# Designing a two-helix minibinder against HupR1: a review of the changes tried

The target is the hydrogenase transcriptional regulatory protein HupR1 from Planctomycetia, possibly a single domain of it. Proteins of this family are response regulators, which adjust gene expression in answer to a signal.

Target sequence: MTSRILFVDDEGIVLKSLNRALSTTYDITTAYSAEEALGLLADQKFAVIVTDMRMPGGDGMWLIRKASEICSHCQFIVLTGNCDDATRENAMATGKVFAFLNKPCPIELLEEQIEKAIAARMEAYQV

The binder is a 63-residue minibinder whose two helices both face the target.

Starting binder sequence: GLAELEREKAAVLARLARVDAAAERAQDAGLFTREVRRDFWPQLPDLFRQIREVKEAIRRAQQ

Here is the predicted structure of the unmutated complex.
């Protein structure tokens, strides 16, 4: 059983490289914007959503807030380079952010956090 | 300036594209699992960081 992961980033080559790095382990879907990601979340289920915080138009915080309105089981891993405490606190307050990772983030660490998020979700469903 | 930052962004994106293309060629040649983790994965975090830093600098310059 291959877990489905959504990667959200406005730079296509970043998405291509993440897909190349991790597609042997996961079933990866990519989105180039928060709006595109929200559309996918309305129609499909993902074990984890990995999103950049800074994107043109709707940013990662916008995506998390909007996803909270339509997806009760969404789990986010947020990647950021520089983020003030208020932004981090607001994201964490949604209850949807599993991890908030500062950059640079080794791919091994990202994979580890994805596995932890999957395991936590599976435990929640085993009642 | 903004024009200089945009050129810097293009340069970093081009470097990532070259790293990705090298990994693609290795995968097409059958060098996949251990080689990808050993050779490709370590190059990504710093390039991703540089891309995000230059994008933030551009955003600040536009304010």
């Amino acid at each position: 059983m291959t877990s489905r992961i959504l990667f959200v980033d406005d730079e296509g080559i970043v998405l291509k490289s993440l897909n190349r790095a991790l597609s042997t382990t996961y079933d990866i879907t990519t989105a180039y914007s928060a709006e595109e990601a929200l559309g996918l979340l309305a129609d499909q289920k993902f074990a984890v959503i990995v999103t950049d915080m800074r994107m043109p138009g709707g940013d990662g915080m916008w995506l998390i807030r909007k996803a909270s309105e339509i997806c009760s089981h969404c789990q986010f891993i947020v990647l950021t380079g520089n983020c003030d405490d208020a932004t981090r606190e607001n994201a964490m307050a949604t209850g949807k952010v599993f991890a908030f990772l500062n950059k640079p983030c080794p791919i091994e660490l990202l994979e580890e956090q994805i596995e932890k998020a999957i395991a936590a979700r599976m435990e929640a469903y085993q009642v | 300036g903004l024009a200089e930052l945009e050129r810097e962004k293009a340069a970093v994106l081009a470097r990532l594209a070259r790293v990705d293309a090298a990994a693609e060629r290795a995968q097409d040649a059958g060098l996949f699992t251990r080689e990808v983790r050993r050779d490709f994965w370590p190059q990504l975090p710093d390039l991703f960081r540089q891309i995000r830093e230059v994008k933030e600098a551009i955003r600040r310059a536009q304010q």

The site combines a greasy strip with charged edges. Target residues Ile13, Val14, Leu18, Ala21 and Leu22 lie on one helix, with Lys16 and Arg20 among them. Ile107, Glu108 and Glu111 come from a second helix, and Lys103 to Pro106 from the loop before it. Asp10, Glu11 and Asp52 make another edge acidic. In the starting model, binder Leu16, Phe40, Trp41, Leu44, Pro45 and Phe48 covered the greasy parts, while Lys9, Asp20, Glu24, Arg37, Arg52 and Lys55 paired with charges.

The structures are models, and computation alone judged whether each change strengthened, weakened or preserved binding; nothing here was measured.

## Lys9Met, Glu24Arg and Lys55Glu

The complex between the target and the Lys9Met, Glu24Arg, Lys55Glu mutant was predicted to bind far less tightly than the starting design, so none of the changes was kept. In the starting design, Lys9 paired with target Glu11, Lys55 with target Asp10, and Glu24 with target Arg20. The mutant had no reliable modelled placement. The likely reason is charge: two changes set like against like, and the third removed a positive charge facing an acid. Their shares cannot be separated.

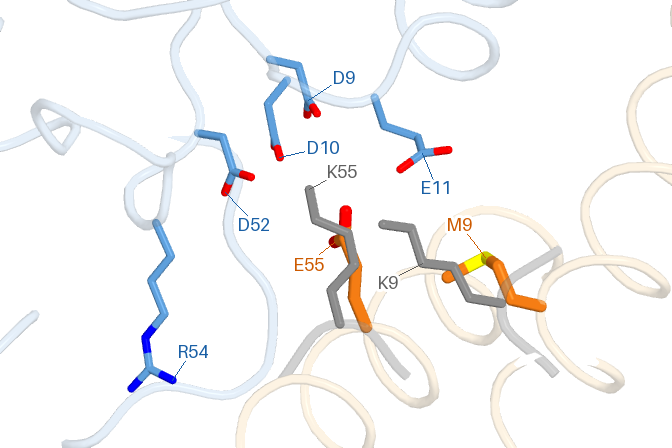
Lys9Met and Lys55Glu near target residues Asp10, Glu11 and Asp52, with the old side chain in gray, the new one in orange and the target's residues in blue. Throughout, dashed lines are the polar contacts of just the one model drawn; a bond that most other predictions lack is treated as absent in the text.

## Lys9His and Arg38Gln

With Lys9His and Arg38Gln adopted, the target was predicted to be held more tightly, and both changes were carried into the working design. On helix 1, His9 replaced the lysine's salt bridge to target Glu11 with a hydrogen bond. Position 38, on helix 2, had no steady target contact before or after. Binder Ile51 also came to pack on Glu11. A polar partner for Glu11 evidently remained acceptable in the model, but the contacts do not show which change brought the gain.

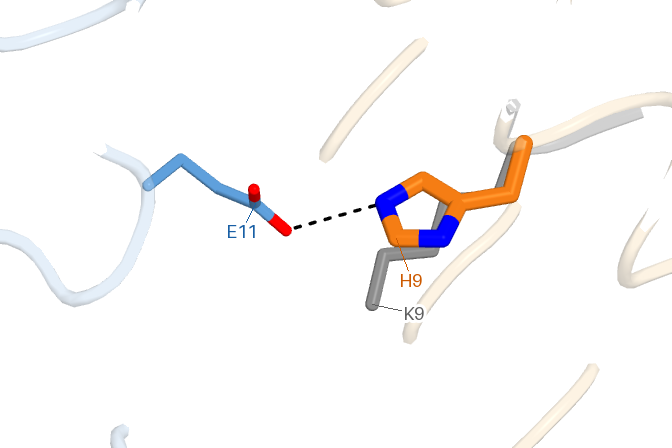
Lys9His beside target residue Glu11.

## Phe40Trp and Arg49Glu

Against the target, the Phe40Trp, Arg49Glu mutant was predicted to perform far worse than the working design, and it was set aside. Trp40 still packed on target Arg20 and Ala21 but lost Ser17. Arg49 had packed on target Lys103 and Pro104; Glu49 kept only a marginal contact with Lys103. Elsewhere, Arg52 lost its salt bridge to Asp52, although Glu24 gained one to Lys16. The larger ring at 40 may have fitted less well, but the pair was not tested apart.

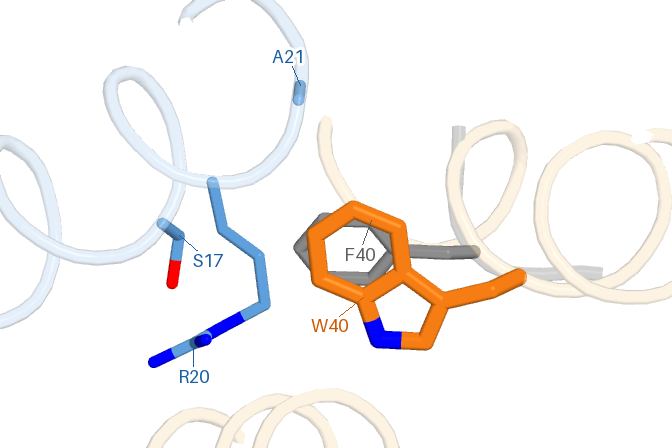
Phe40Trp against target residues Ser17, Arg20 and Ala21.

## Leu16Tyr and Arg52Leu

Under Leu16Tyr and Arg52Leu, the interface with the target was expected to become far weaker, and the working design stayed as it was. Leu16 had packed on target Ile13 and Val14, in the greasy strip. Arg52 had paired with target Asp52 and packed on Arg54 and Lys103, despite sharing Lys103's charge. The mutant's position on the target could not be modelled with confidence. Tyrosine is bulkier and more polar than leucine, and Leu52 could not form a salt bridge; either might have contributed.

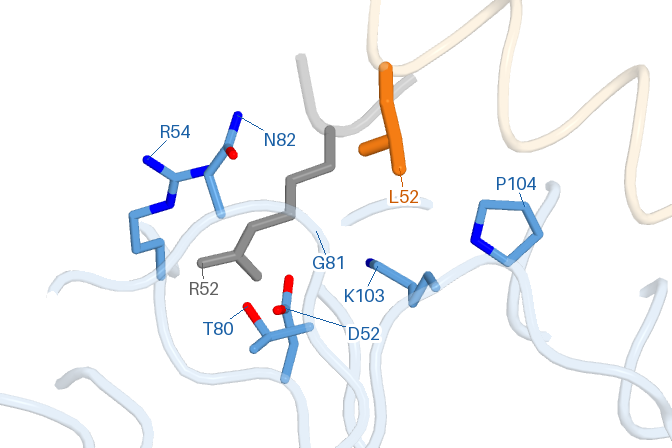
Arg52Leu among target residues Asp52, Arg54 and Lys103.

## Phe40Tyr and Arg49Phe

What the Phe40Tyr, Arg49Phe mutant did to binding, relative to the working design, was predicted to be a reduction, plain but not among the large ones. Neither change was kept. Tyr40 held target Arg20 and Ala21 and made a hydrogen bond to the backbone of Ser17. Phe49 still packed on target Lys103 and Pro104. Away from these positions, Arg37 lost its salt bridge to target Glu111, which may have mattered, since the contacts at the changed positions themselves were largely preserved.

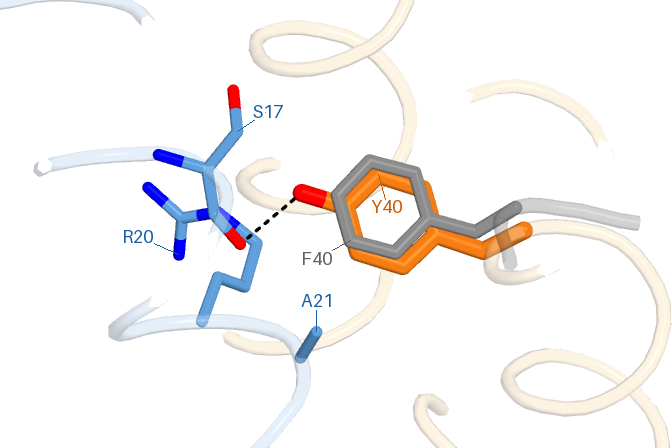
Phe40Tyr against target residues Ser17, Arg20 and Ala21.

## Leu16Val, Ala23Ile and Pro45Met

Scoring Leu16Val, Ala23Ile and Pro45Met together suggested far poorer binding to the target, and the working design was retained. The shorter Val16 kept target Ile13 but lost Val14. Ile23 packed on target Arg20, which Ala23 had only grazed. Met45 reached target Leu79 and kept Pro104 but gave up Cys105 and Pro106. Phe40 also lost Ser17 and Arg20. Smaller size at 16 plausibly cost greasy contact, though the three effects remain entangled.

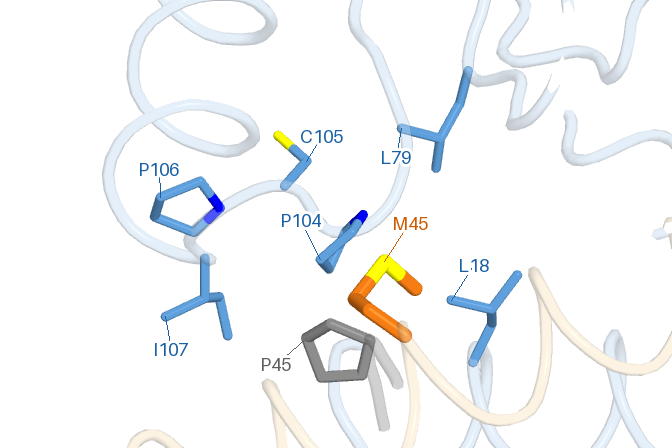
Pro45Met near target residues Leu79, Pro104, Cys105 and Pro106.

## Ala17Lys and Pro45Ile

The complex between the target and the Ala17Lys, Pro45Ile mutant was predicted to bind far less tightly than the working design, so both positions kept their residues. Residue 17 on helix 1 packed on target Ile13 in either form, but the lysine brought a charge to a greasy neighbor, a plausible penalty. Ile45 kept target Pro104 and added Leu79 and Lys103, while losing Cys105 and Pro106. Binder Phe32 gained packing on Arg20, yet this did not rescue the prediction.

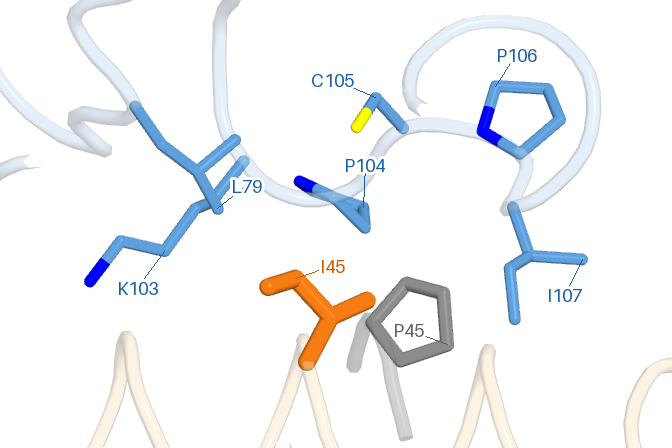
Pro45Ile near target residues Leu79, Lys103, Pro104, Cys105 and Pro106.

## Asp20Tyr and Arg52Asn

With Asp20Tyr and Arg52Asn adopted, the target was expected to be held far more weakly, and the changes went no further. Asp20 had sat on helix 1 between target Lys16 and Arg20, making salt bridges to both. Tyrosine has no negative charge with which to replace them, a likely contributor to the loss. At 52, the change gave up the salt bridge to target Asp52. The mutant complex had no dependable model, so any new contacts are unknown.

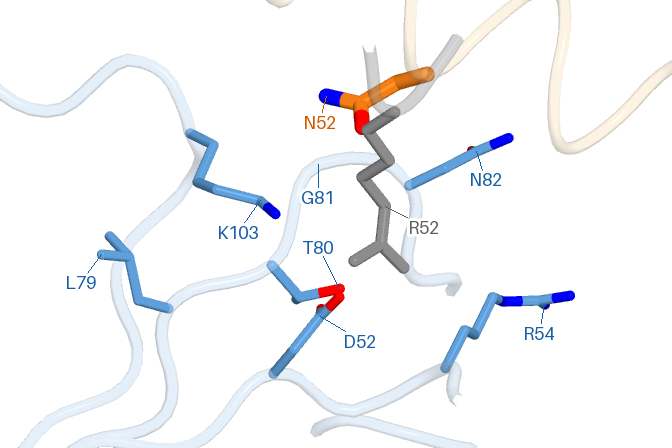
Arg52Asn among target residues Asp52, Arg54 and Lys103.

## Glu24Pro and Asp46Gln

Against the target, the Glu24Pro, Asp46Gln mutant was predicted to perform far worse than the working design, which was left unchanged. Glu24 had paired with and packed on target Arg20. Proline removes that charge and tends to disrupt a helix, so the change could have harmed both the contact and the binder's shape. Asp46 had made only slight contact with target Pro104. The modelled pose was too uncertain to show what replaced either contact.

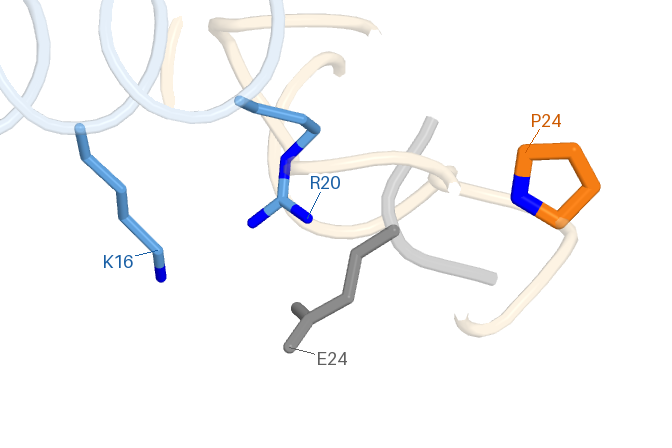
Glu24Pro near target residues Lys16 and Arg20, with the mutant laid onto the earlier design's pose.

## Trp41Met and Pro45Tyr

Under Trp41Met and Pro45Tyr, the interface with the target was predicted to become far weaker, and neither change was retained. Trp41, on helix 2, had packed on target Ala21, Leu22, Ile107, Glu108 and Glu111. One turn along, Pro45 had packed on Pro104, Cys105 and Pro106. No trustworthy arrangement emerged for the mutant. Tyr45 added bulk and a polar group where a compact residue had sat, which may have been hard to accommodate; the effect of Met41 cannot be isolated.

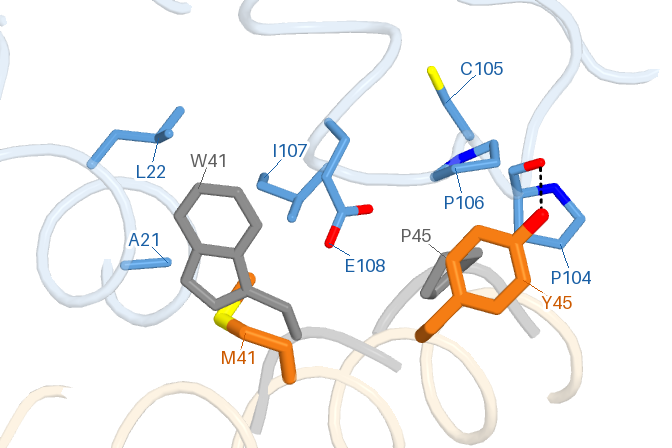
Trp41Met and Pro45Tyr near target residues Ala21, Leu22, Pro104, Cys105, Pro106 and Ile107.

## Asp20Phe and Leu44Phe

What the Asp20Phe, Leu44Phe mutant did to binding, relative to the working design, was predicted to be a large reduction. Both changes were dropped. Phe20 could not supply the negative charge that had paired with target Lys16 and Arg20, a probable part of the problem. Leu44 had packed on target Ile107, and phenylalanine kept its greasy character while adding bulk. The mutant's pose was not reliable enough to tell whether that bulk fitted.

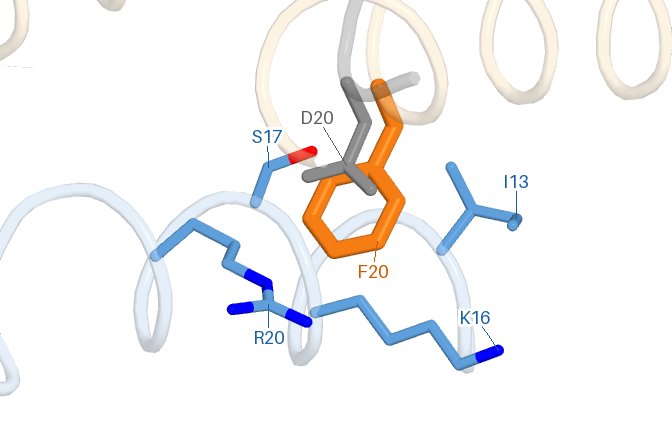
Asp20Phe near target residues Ile13, Lys16, Ser17 and Arg20.

## Asp20Ser and Asp46Gly

Scoring Asp20Ser and Asp46Gly suggested far poorer binding to the target, and the working design carried on without them. Serine is small and polar, but uncharged, so it too lacked what Asp20 had offered target Lys16 and Arg20. Asp46 had little target contact to lose, although glycine can loosen a helix. Again the model gave no firm placement, and the missing charge at 20 is a reasonable but unproven explanation.

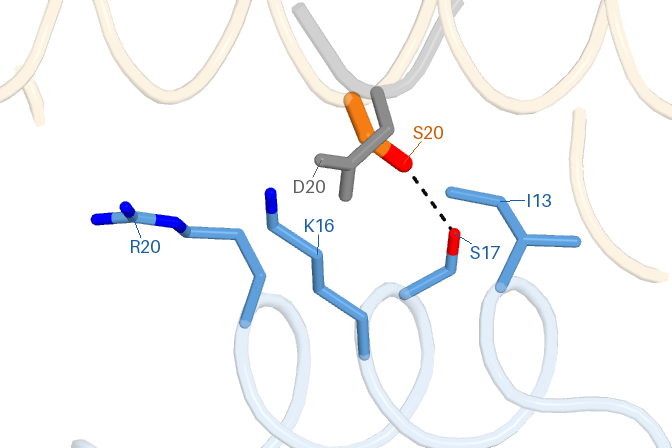
Asp20Ser near target residues Ile13, Lys16, Ser17 and Arg20.

## Gln27Asn and Leu44Ile

The complex between the target and the Gln27Asn, Leu44Ile mutant was expected to bind far less tightly than the working design, so Gln27 and Leu44 stayed. Gln27, near the end of helix 1, had hydrogen-bonded to target Arg20 and packed on it. Asparagine carries the same group on a shorter side chain, which may not have reached as well. Leu44Ile was a mild change of shape against target Ile107. Without a confident pose, so large a loss is not fully explained.

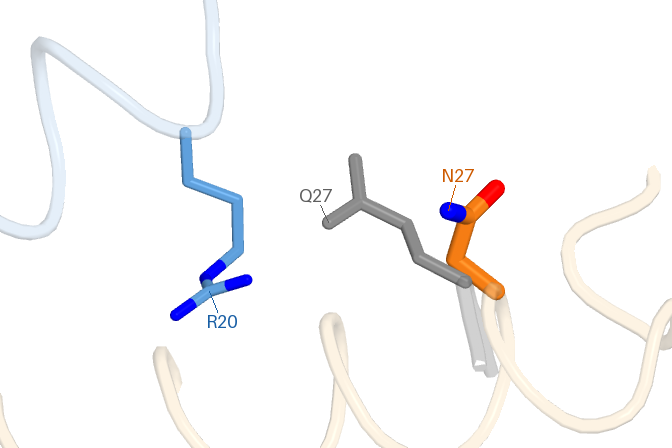
Gln27Asn near target residue Arg20, with the mutant laid onto the earlier design's pose.

## Leu13Glu, Glu24Pro and Asp46Ala

With Leu13Glu, Glu24Pro and Asp46Ala adopted, the target was predicted to be held far more weakly, and all three were rejected. Leu13 had packed on target Glu11, so Glu13 put a second negative charge beside an acid, where repulsion is likely. Pro24 again removed the partner of target Arg20 and risked disturbing helix 1. Asp46 had only a slight contact with Pro104. The mutant could not be placed with confidence, nor the loss divided among the changes.

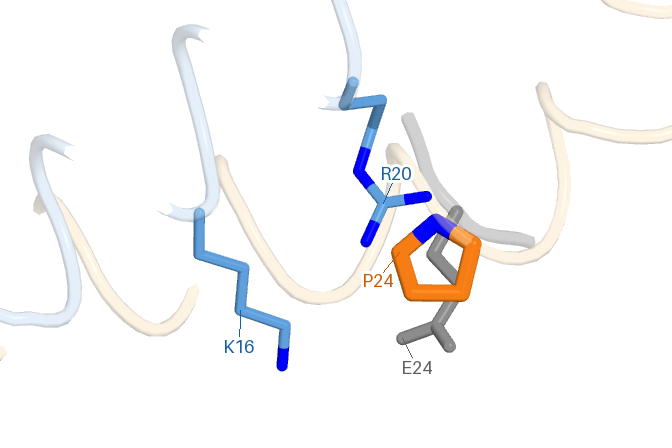
Glu24Pro near target residues Lys16 and Arg20, with the mutant laid onto the earlier design's pose.

## Ala23Tyr, Glu24Gln and Asp46Ile

Against the target, the Ala23Tyr, Glu24Gln, Asp46Ile mutant was predicted to perform far worse than the working design, which remained in place. Gln24 was close in size to the glutamate but had no charge to pair with target Arg20. Tyr23 introduced a large ring where alanine had only grazed Arg20, and Ile46 put a greasy residue at a lightly used position. Crowding at 23 and the lost charge at 24 are both plausible causes, but the pose was unresolved.

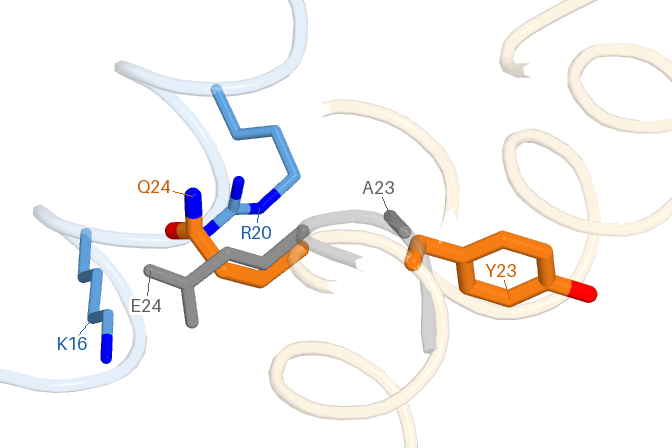
Ala23Tyr and Glu24Gln near target residues Lys16 and Arg20.

## Ala23Gly, Phe32Trp and Arg52Ser

Under Ala23Gly, Phe32Trp and Arg52Ser, the interface with the target was predicted to become stronger, and all three changes entered the working design. Gly23 still only grazed target Arg20. Trp32, in the loop between the helices, packed on Arg20, where Phe32 had made no steady contact. Ser52 gave up the salt bridge to target Asp52 but hydrogen-bonded to Lys103, and the like charge beside that lysine was gone. Relief of that repulsion may have helped. Arg37's salt bridge to Glu111 was lost, so the gain did not come from improvement everywhere.

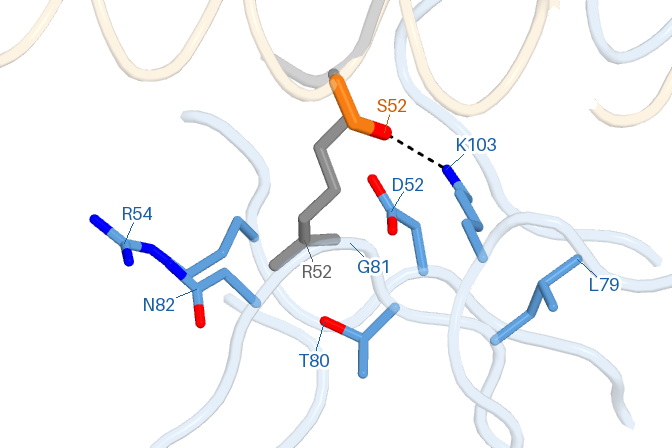
Arg52Ser among target residues Asp52, Arg54 and Lys103.

## Trp41Val and Pro42Ser

What the Trp41Val, Pro42Ser mutant did to binding, relative to the working design, was predicted to be an improvement, and both changes were kept. Val41 packed on target Ala21 and Ile107 but lost Trp41's contacts with Leu22, Glu108 and Glu111, and its hydrogen bond to the backbone of Ala21. Arg37 now made a hydrogen bond to that backbone and a salt bridge to Glu111. Position 42 had no steady target contact in either form. The smaller Val41 may have made room for Arg37, but the contacts do not settle this.

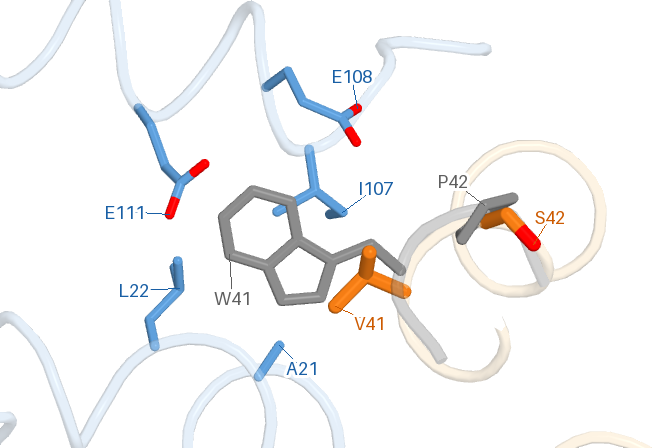
Trp41Val and Pro42Ser near target residues Ala21, Leu22, Ile107, Glu108 and Glu111.

## The final design

The last working design was also the best overall, and was predicted to bind far better than the starting design. It carried Lys9His, Ala23Gly, Phe32Trp, Arg38Gln, Trp41Val, Pro42Ser and Arg52Ser.

Final binder sequence: GLAELEREHAAVLARLARVDAAGERAQDAGLWTREVRQDFVSQLPDLFRQISEVKEAIRRAQQ

Its interface was modelled with confidence. Gln38, without a steady contact when introduced, now hydrogen-bonded to target Glu108.

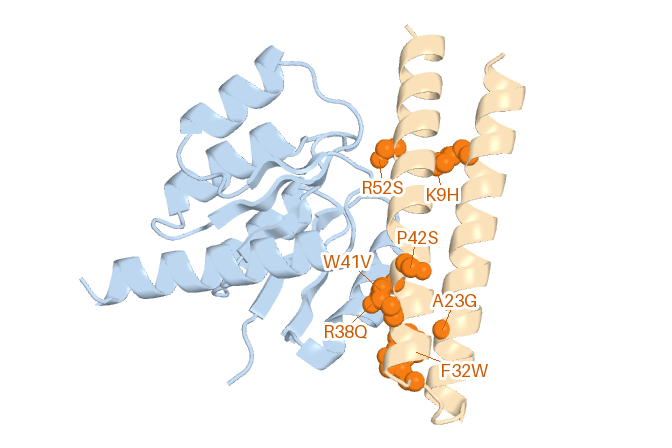
The whole final complex, with the target in pale blue, the binder in pale orange and the side chains that differ from the start as orange spheres.

## What this target wants from a binder

The predictions favor a greasy core with charges matched around it. Leu16, Leu44 and Phe48 cover target Ile13, Val14, Leu18 and Ile107. Tyrosine and valine at 16, and phenylalanine and isoleucine at 44, all appeared in losing mutants, always with other changes. Phe40 is best left alone on present evidence, as is Pro45, where methionine, isoleucine and tyrosine all accompanied large losses. Position 41 should be greasy but need not be large: valine was in an improved mutant, methionine in a poor one.

Around target Lys16 and Arg20, the predictions favor acids. Asp20 outperformed tyrosine, phenylalanine and serine, and Glu24 outperformed arginine, proline and glutamine, though never in isolation. Gln27 and Trp32 add contacts to Arg20, but packing there by residue 32 did not rescue other mutants.

Beside target Asp10 and Glu11, Lys55 and a polar or positive residue at 9 look suitable; added negative charge does not. Near Lys103, Ser52 was part of an improvement, while leucine and asparagine were in poor mutants, so losing Arg52's salt bridge cannot alone explain those failures. Arg49 is also worth keeping, since glutamate and phenylalanine both came with losses.

The changes to avoid are reversed charges, proline within helix 1, and bulk or charge at tightly packed positions. Because every mutant combined changes, testing them singly would be the most informative next step.